# Mutating a nanobody against a nucleotidyltransferase domain-containing protein

The target is a nucleotidyltransferase domain-containing protein from a Patescibacteria bacterium, possibly just one domain of it: MSEILTKNQLNKLCKKYHINVIYLFGSRAENKATSQSDYDFAVLLDEKVKEKEYGQYQINIISELLILIKTERIDLIILNNKKNPLLLKYNIIKQGKVLYEKNKDERVYLEVDILRRWFDWQYFEEMWGNIYIKQMAKGKIF

The starting binder is a nanobody: EVQLVESGGGVVQPGGSLRLSCVASRITFSLNPVAWYRQTPGNQRDWLATILFRDTQLYADSVKGRFTVSRDNAKNTVYLQMNSLRPEDTALYYCRDLERGYWGQGTLVTVSS

The two are predicted to dock like this:
């Protein structure tokens, strides 16, 4: 999969559209794809992107990926969207391949947040709290 | 029917090391989040470490740098490597499959001179 999108292409795309994480999921991530299969991508946008902008970001990112991959079959999920079914988000983080991450801490934060919502979140509260405190500390000017 | 079995506990001197194992029956650990906890008498279980998807590791501050969680898919086993052990690490240690909520029965670690 990385051979279809170069590291340079991913970096430029993600900086342009404020993407913190990209997953590839579905049949392409599971090595079950045919030439007719869709490319299923999921992205985590930076928190500065507002919810009302998600639709436009989705359209623009799909348009760029269609050009870069030279395909007509791309689907894109904006992980920030709270309307996404929780089961879908859980399956993406469990089975998906990580194509890009700006930093590991943001991906870990996302995945733990999904896990605490999907499972009995009492067990994840300590883990989430530790991660949240560390992310807040990194965002501070020391 | 589904069982998690912890092993590798024992008595060790301060500064010593132990490696705990958590083996699952009838389920596959390879994709599941698995966590380690410990419990002292009269207290609730304390979270220590978790191994997530793609072997991403998380640690409580109290054990970070001393404990390492890892996974061996061929053996369906999750490990907790404990280094630089201290008397306050004395506890009953549990693993937990976070997807299904299963606990093991625990393995005792005693750190004493």

The site is mostly helical. It combines hydrophobic target residues, including Leu115, Phe119, Tyr123, Phe124 and Met127, with charged ones such as Lys94, Arg107 and Glu111. The nanobody meets it with all three CDR loops and part of its framework.

All structures and outcomes here are computed predictions, plausible but untested by experiment. Numbering is sequential along each chain, rather than by an antibody scheme. Each trial mutates the baseline, meaning the best nanobody so far, and is compared with it.

## Asn32Asp

What does a negative charge in CDR1 do? The modelled interface is essentially unchanged. Asn32 only grazes the target's Lys94, whereas aspartate forms a salt bridge with it. The cost of shedding water from two charges may offset their attraction. The starting design remains the baseline.

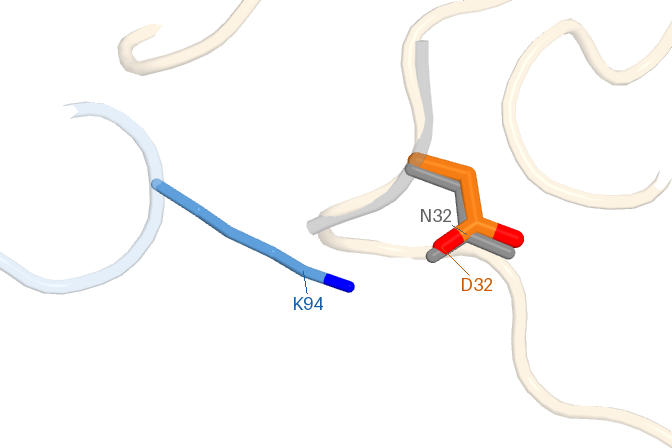
Asn32Asp beside target Lys94, with the old side chain gray, the new one orange and target residues blue. Throughout, dashed lines are the polar contacts of just the one model drawn; the description keeps to bonds found in a majority of the models.

## Leu52Tyr

How does an aromatic ring fare at this CDR2 position? The modelled interface improves. Leucine hardly reaches the target's Val112 and Leu115, but tyrosine lies against Leu115 and Glu111 and hydrogen-bonds to the latter. A ring tipped with a hydroxyl seems to suit this partly greasy, partly charged spot. Although binder Pro33 loses its packing with Leu115 and binder Glu99 its hydrogen bond to target Tyr90, the mutation is carried forward.

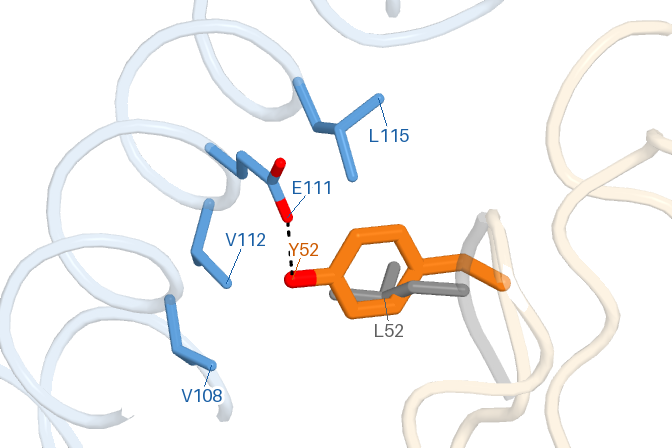
Leu52Tyr with target Val108, Glu111, Val112 and Leu115.

## Tyr52Asn/Phe53Met/Arg96Tyr

What if CDR2 gives up two rings while CDR3 gains one? The modelled interface deteriorates sharply, leaving no reliable binding pose. In the baseline, Phe53 nestles among the target's Tyr90, Ile93, Lys94 and Leu115, and Arg96 rests on target Tyr123. Losing both Tyr52 and Phe53 plausibly removes too much packing, but the three effects cannot be separated.

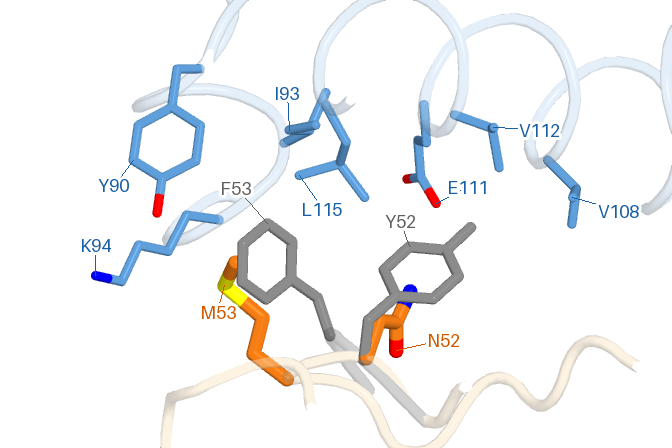
Tyr52Asn and Phe53Met, laid onto the baseline's pose, near target Tyr90, Ile93, Lys94, Glu111 and Leu115.

## Pro33Val/Tyr52Thr/Phe53Leu

Can smaller, nonaromatic side chains serve across CDR1 and CDR2? Again the modelled interface deteriorates severely, and the nanobody cannot be placed with confidence. Pro33 contacts the target's Phe119 in the baseline. Valine may loosen that loop, while threonine and leucine offer less surface than the rings they replace. No single mutation can be blamed.

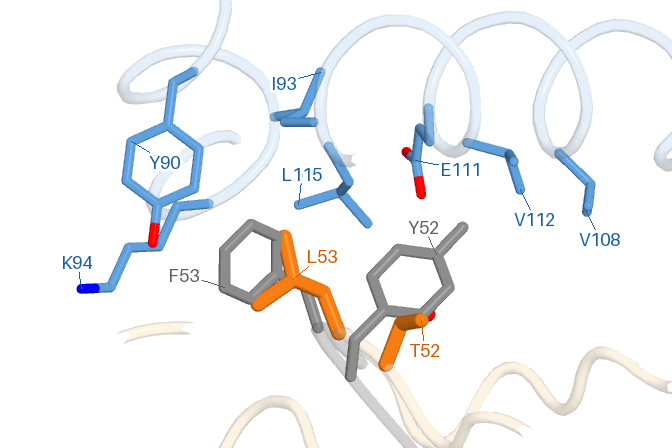
Phe53Leu and Tyr52Thr with target Tyr90, Ile93, Lys94, Glu111 and Leu115.

## Thr56Ile

What follows from making this CDR2 residue hydrophobic? The modelled interface deteriorates. Threonine only skims the target's Lys104, Arg107 and Val108, whereas isoleucine presses against Val108, Glu111 and Val112. Binder Asp55 also gains salt bridges to Lys104 and Arg107, and binder Leu98 shifts from target Phe124 to Met127. However, binder Tyr52 loses both its hydrogen bond and its packing with Glu111, which may outweigh the gains.

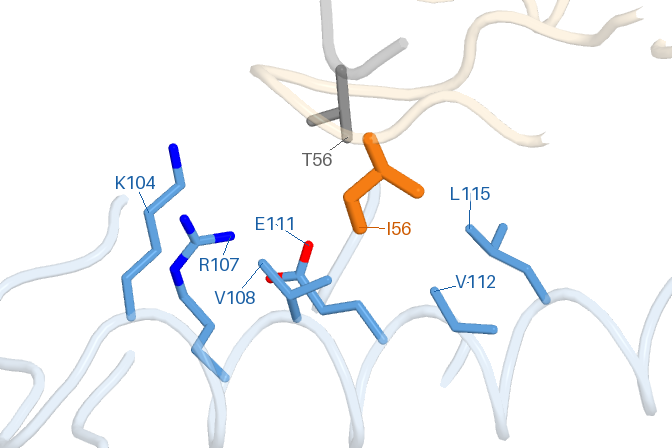
Thr56Ile with target Lys104, Arg107, Val108, Glu111 and Val112.

## Asn32Asp/Arg96Phe/Leu98Met

How does the CDR1 aspartate fare alongside two CDR3 mutations? The modelled interface improves, and all three join the baseline. Phe96 lies against the target's Tyr123 as arginine did, now ring to ring. Met98 keeps leucine's contact with target Phe124 and also reaches Met127. Elsewhere, binder Trp47 gains contact with target Asn130, and binder Glu99 recovers its hydrogen bond to Tyr90.

Asp32 makes no lasting contact here and was neutral alone. The CDR3 pair is therefore the likelier cause, though neither member is tested separately.

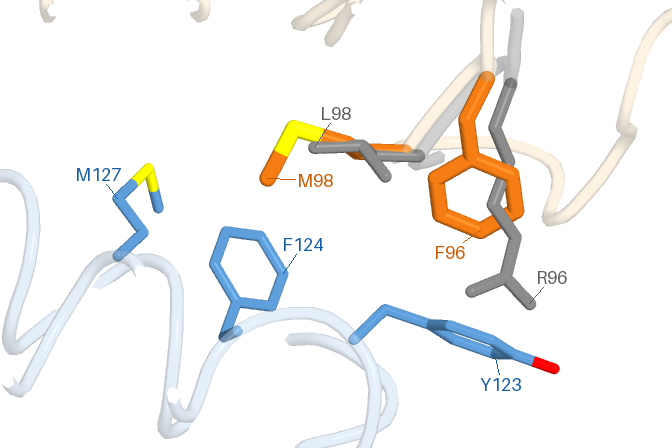
Leu98Met and Arg96Phe with target Tyr123, Phe124 and Met127.

## Thr56Asn

Is one small polar residue as good as another in CDR2? The modelled interface deteriorates. In this baseline Thr56 hydrogen-bonds to the target's Arg107, and asparagine does the same, so the contacts do not explain the difference. Threonine stays.

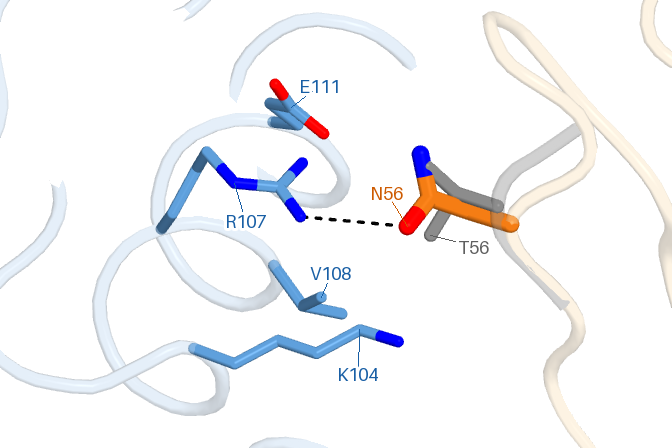
Thr56Asn with target Lys104, Arg107, Val108 and Glu111.

## Tyr52His/Thr56Ile/Phe96Leu

What happens when histidine and two aliphatic residues come in together? The modelled interface deteriorates greatly, with no dependable pose. Histidine is shorter than tyrosine and may miss the target's Glu111. Isoleucine cannot keep threonine's hydrogen bond to target Arg107, and leucine offers target Tyr123 no ring. Thr56Ile was already unfavorable alone, but each mutation's share is unknown.

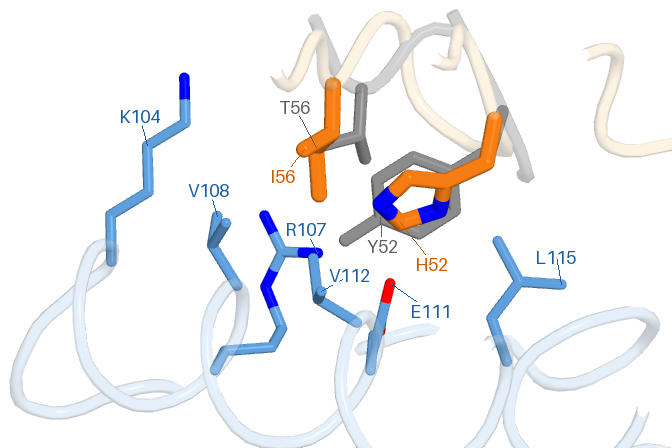
Tyr52His and Thr56Ile with target Arg107, Val108, Glu111 and Leu115.

## Phe53Glu

How does a carboxylate do in place of this CDR2 ring? The modelled interface deteriorates drastically, and no convincing pose remains. The target's Lys94 might seem a good partner for glutamate, but phenylalanine also touches Tyr90, Ile93 and Leu115. The mutation probably strips away that packing and forces a charge into largely nonpolar surroundings.

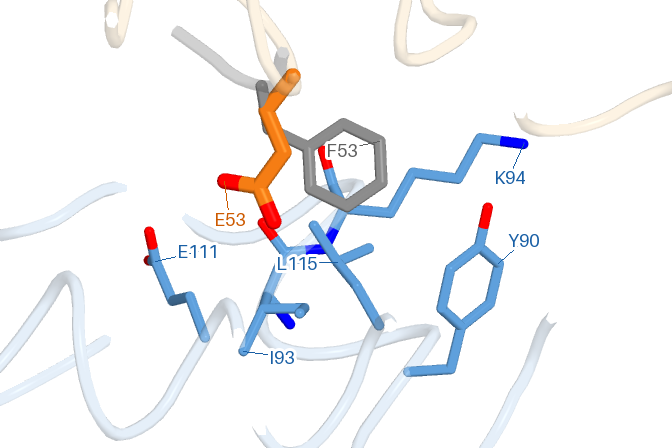
Phe53Glu, laid onto the baseline's pose, with target Tyr90, Ile93, Lys94, Glu111 and Leu115.

## Tyr52Ser/Gln57His/Glu99Gln

What comes of two polar substitutions in CDR2 and a neutralized charge in CDR3? The modelled interface deteriorates so far that the pose becomes uncertain. Serine lacks the reach of Tyr52, while Gln57 has no regular target contact to lose. Baseline Glu99 hydrogen-bonds to the target's Tyr90, touches Phe119 and forms a salt bridge with Lys94 that glutamine cannot make. This trial alone cannot say which loss matters.

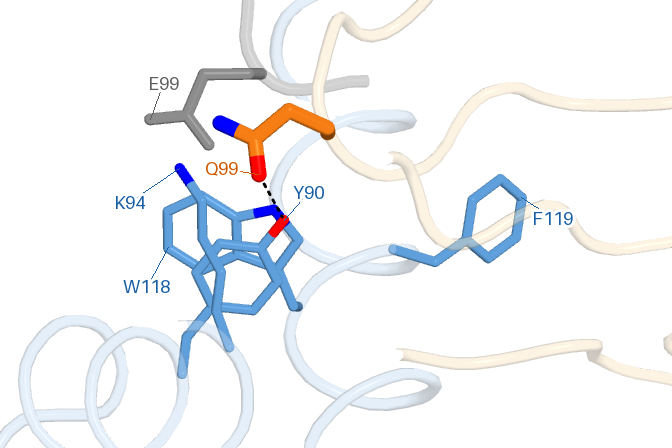
Glu99Gln with target Tyr90, Lys94, Trp118 and Phe119.

## Glu99Gly

What if that CDR3 side chain is removed altogether? The modelled interface holds about level. Glycine gives up the hydrogen bond and salt bridge and merely brushes the target's Phe119 and Trp121, while binder Pro33 regains contact with target Leu115. Glutamate's interactions apparently add little net benefit, or are compensated. The baseline keeps Glu99.

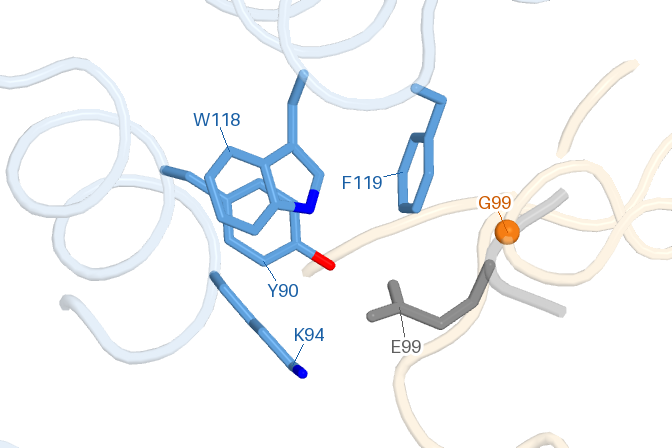
Glu99Gly with target Tyr90, Lys94, Trp118 and Phe119.

## Tyr52Ser

What does the CDR2 serine do by itself? The modelled interface deteriorates steeply, again without a trustworthy pose. Serine keeps a hydroxyl but lacks the ring that carries it to the target's Glu111 and covers Leu115. This mutation alone could account for the outcome of Tyr52Ser/Gln57His/Glu99Gln.

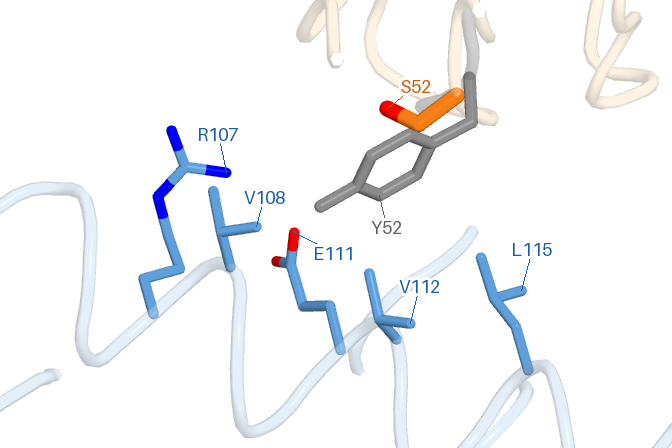
Tyr52Ser, laid onto the baseline's pose, with target Arg107, Val108, Glu111, Val112 and Leu115.

## Thr56Tyr

How does a second tyrosine fare in CDR2? The modelled interface deteriorates heavily, and no pose is well supported. Compact threonine hydrogen-bonds to the target's Arg107, and a bulky ring may not fit beside that helix. With isoleucine and asparagine also unfavorable, this position seems to need both threonine's shape and its polarity.

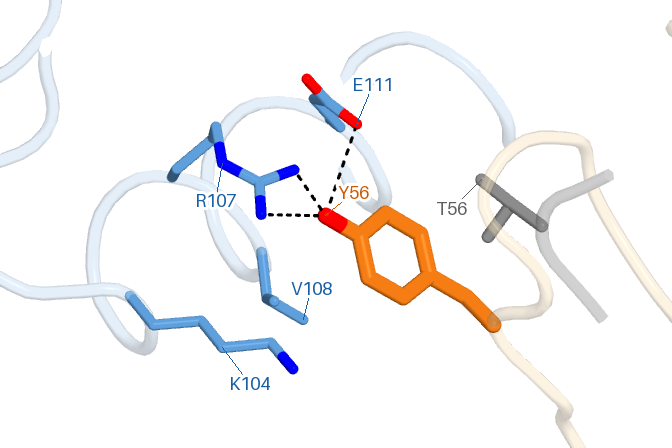
Thr56Tyr with target Lys104, Arg107, Val108 and Glu111.

## Leu31Asn/Phe53Thr/Phe96Thr

What if each CDR trades a hydrophobic residue for a polar one? The result is a large deterioration of the modelled interface, with no credible placement. In the baseline, Leu31 leans on the target's Lys94, Phe53 fills the patch around Ile93, and Phe96 covers Tyr123. Small polar residues probably cannot replace that surface, though their individual effects are unresolved.

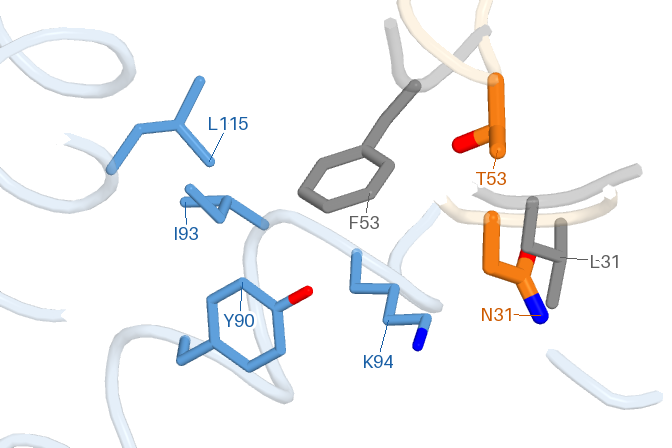
Phe53Thr and Leu31Asn, laid onto the baseline's pose, with target Tyr90, Ile93, Lys94 and Leu115.

## Tyr52Met

Can a long, flexible side chain stand in for the CDR2 tyrosine? The modelled interface deteriorates, though less than with serine. Methionine still lies against the target's Glu111 and Leu115 but loses the hydrogen bond. New contacts, from binder Pro33 to Leu115 and from the Met98 backbone to target Trp121, do not make up for it. Bulk seems to hold the pose, with tyrosine's hydroxyl adding a further benefit.

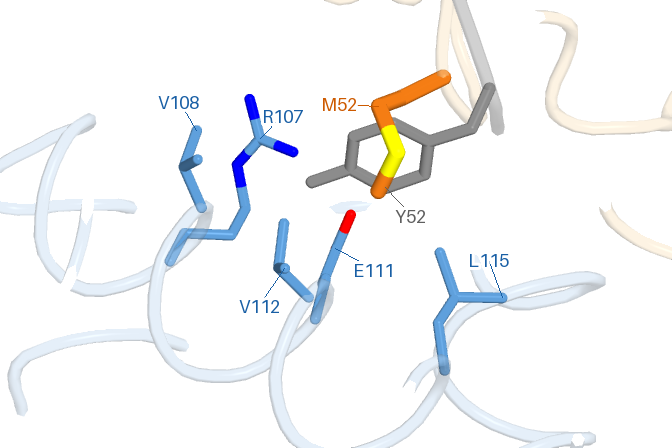
Tyr52Met with target Arg107, Val108, Glu111, Val112 and Leu115.

## Pro33Leu

What does leucine do in place of the CDR1 proline? The modelled interface improves, and the mutation enters the baseline. Proline only just reaches the target's Leu115 and Phe119, whereas leucine settles against both and against Phe124, apparently filling a hydrophobic gap. Binder Leu58 gains contact with target Ile131, and the Met98 backbone hydrogen-bonds to target Trp121, although binder Leu31 slips away from Lys94.

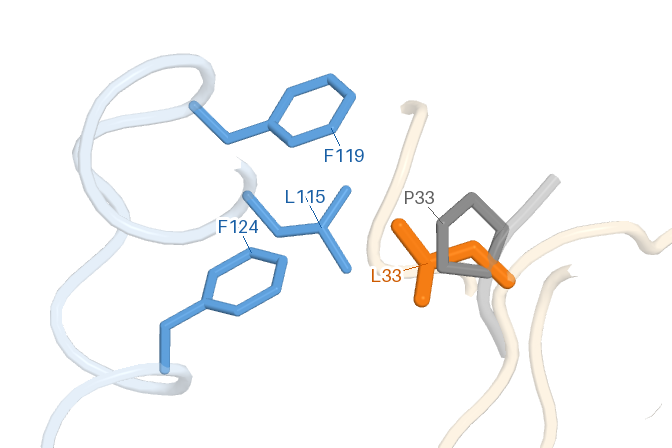
Pro33Leu with target Leu115, Phe119 and Phe124.

## Leu58Phe

What about enlarging a hydrophobic residue in CDR2? The modelled interface deteriorates markedly. Leucine spans the target's Val108, Met127 and Ile131; phenylalanine keeps Val108 but exchanges the others for Val112. Binder Leu33 also loses target Phe124, and the hydrogen bonds from binder Met98 and Glu99 disappear. Such distant losses suggest that the ring nudges the whole nanobody out of position.

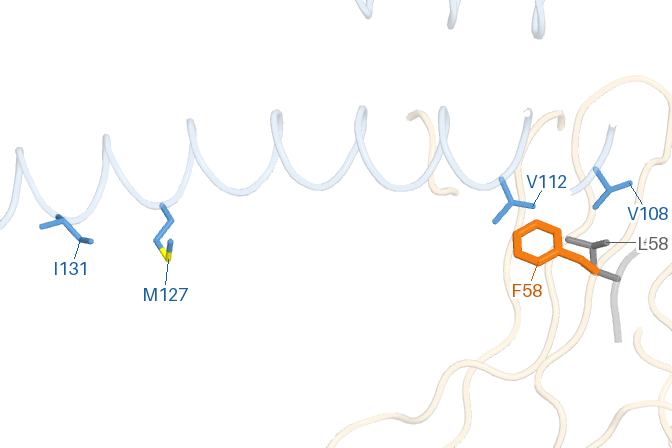
Leu58Phe with target Val108, Val112, Met127 and Ile131.

## Asp32Tyr/Tyr52Leu/Phe96Arg

What happens when CDR1 gains a tyrosine and two positions revert to their starting residues? The modelled interface deteriorates substantially. Asp32 grazes the target's Lys94, while Tyr32 finds no stable partner. Leu52 keeps target Leu115 but loses Glu111, and Arg96 scarcely meets target Tyr123. Binder Leu33 also loses Phe124, and binder Tyr37 its hydrogen bond to the Tyr123 backbone. The reversions are plausible causes, though none of the three mutations is isolated here.

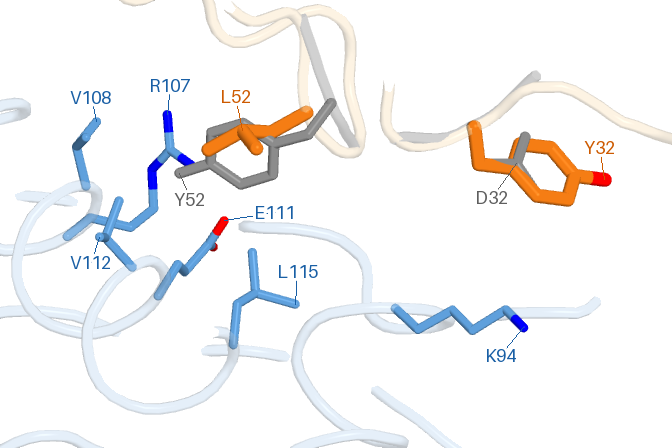
Tyr52Leu and Asp32Tyr with target Lys94, Val108, Glu111 and Leu115.

## What this target wants from a binder

The best design carries Asn32Asp/Pro33Leu/Leu52Tyr/Arg96Phe/Leu98Met: EVQLVESGGGVVQPGGSLRLSCVASRITFSLDLVAWYRQTPGNQRDWLATIYFRDTQLYADSVKGRFTVSRDNAKNTVYLQMNSLRPEDTALYYCFDMERGYWGQGTLVTVSS

Its modelled interface improves greatly on the starting one, although the prediction is only moderately confident.

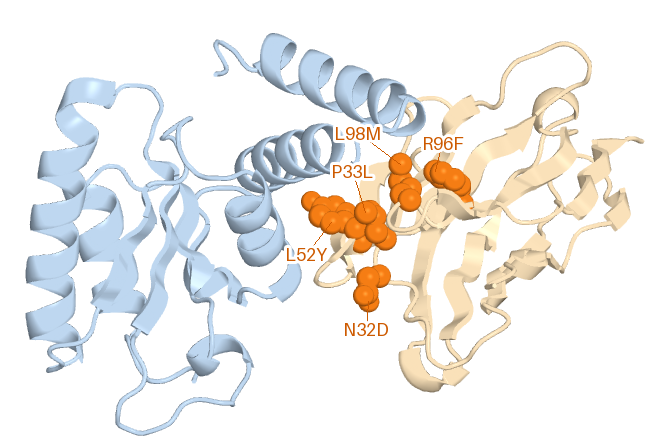
The final complex, with the target pale blue, the binder pale orange and the side chains that differ from the start as orange spheres.

The predictions favor a binder anchored by CDR2. Tyr52 supplies bulk against the target's Leu115 and a hydrogen bond to Glu111, while Phe53 fills the neighboring patch at Tyr90, Ile93 and Lys94. Binder Arg54, never mutated, forms a salt bridge with Glu111 and hydrogen-bonds to the target backbone at Ile93 and Gly96. Position 56 does best with threonine, facing target Arg107, and position 58 prefers leucine to phenylalanine.

The target's hydrophobic stretch from Leu115 to Met127 appears to reward fitted nonpolar side chains: leucine at binder position 33 and, as a pair, Phe96 and Met98. Framework residues Tyr37, Trp47 and Trp103 complete the contact around target Tyr123 to Asn130, but their importance is untested.

The predictions argue against shrinking binder position 52, putting a negative charge at 53, or placing aromatic rings at 56 or 58. Salt bridges to the target's Lys94, whether from position 32 or 99, seem to matter much less than well-fitted packing.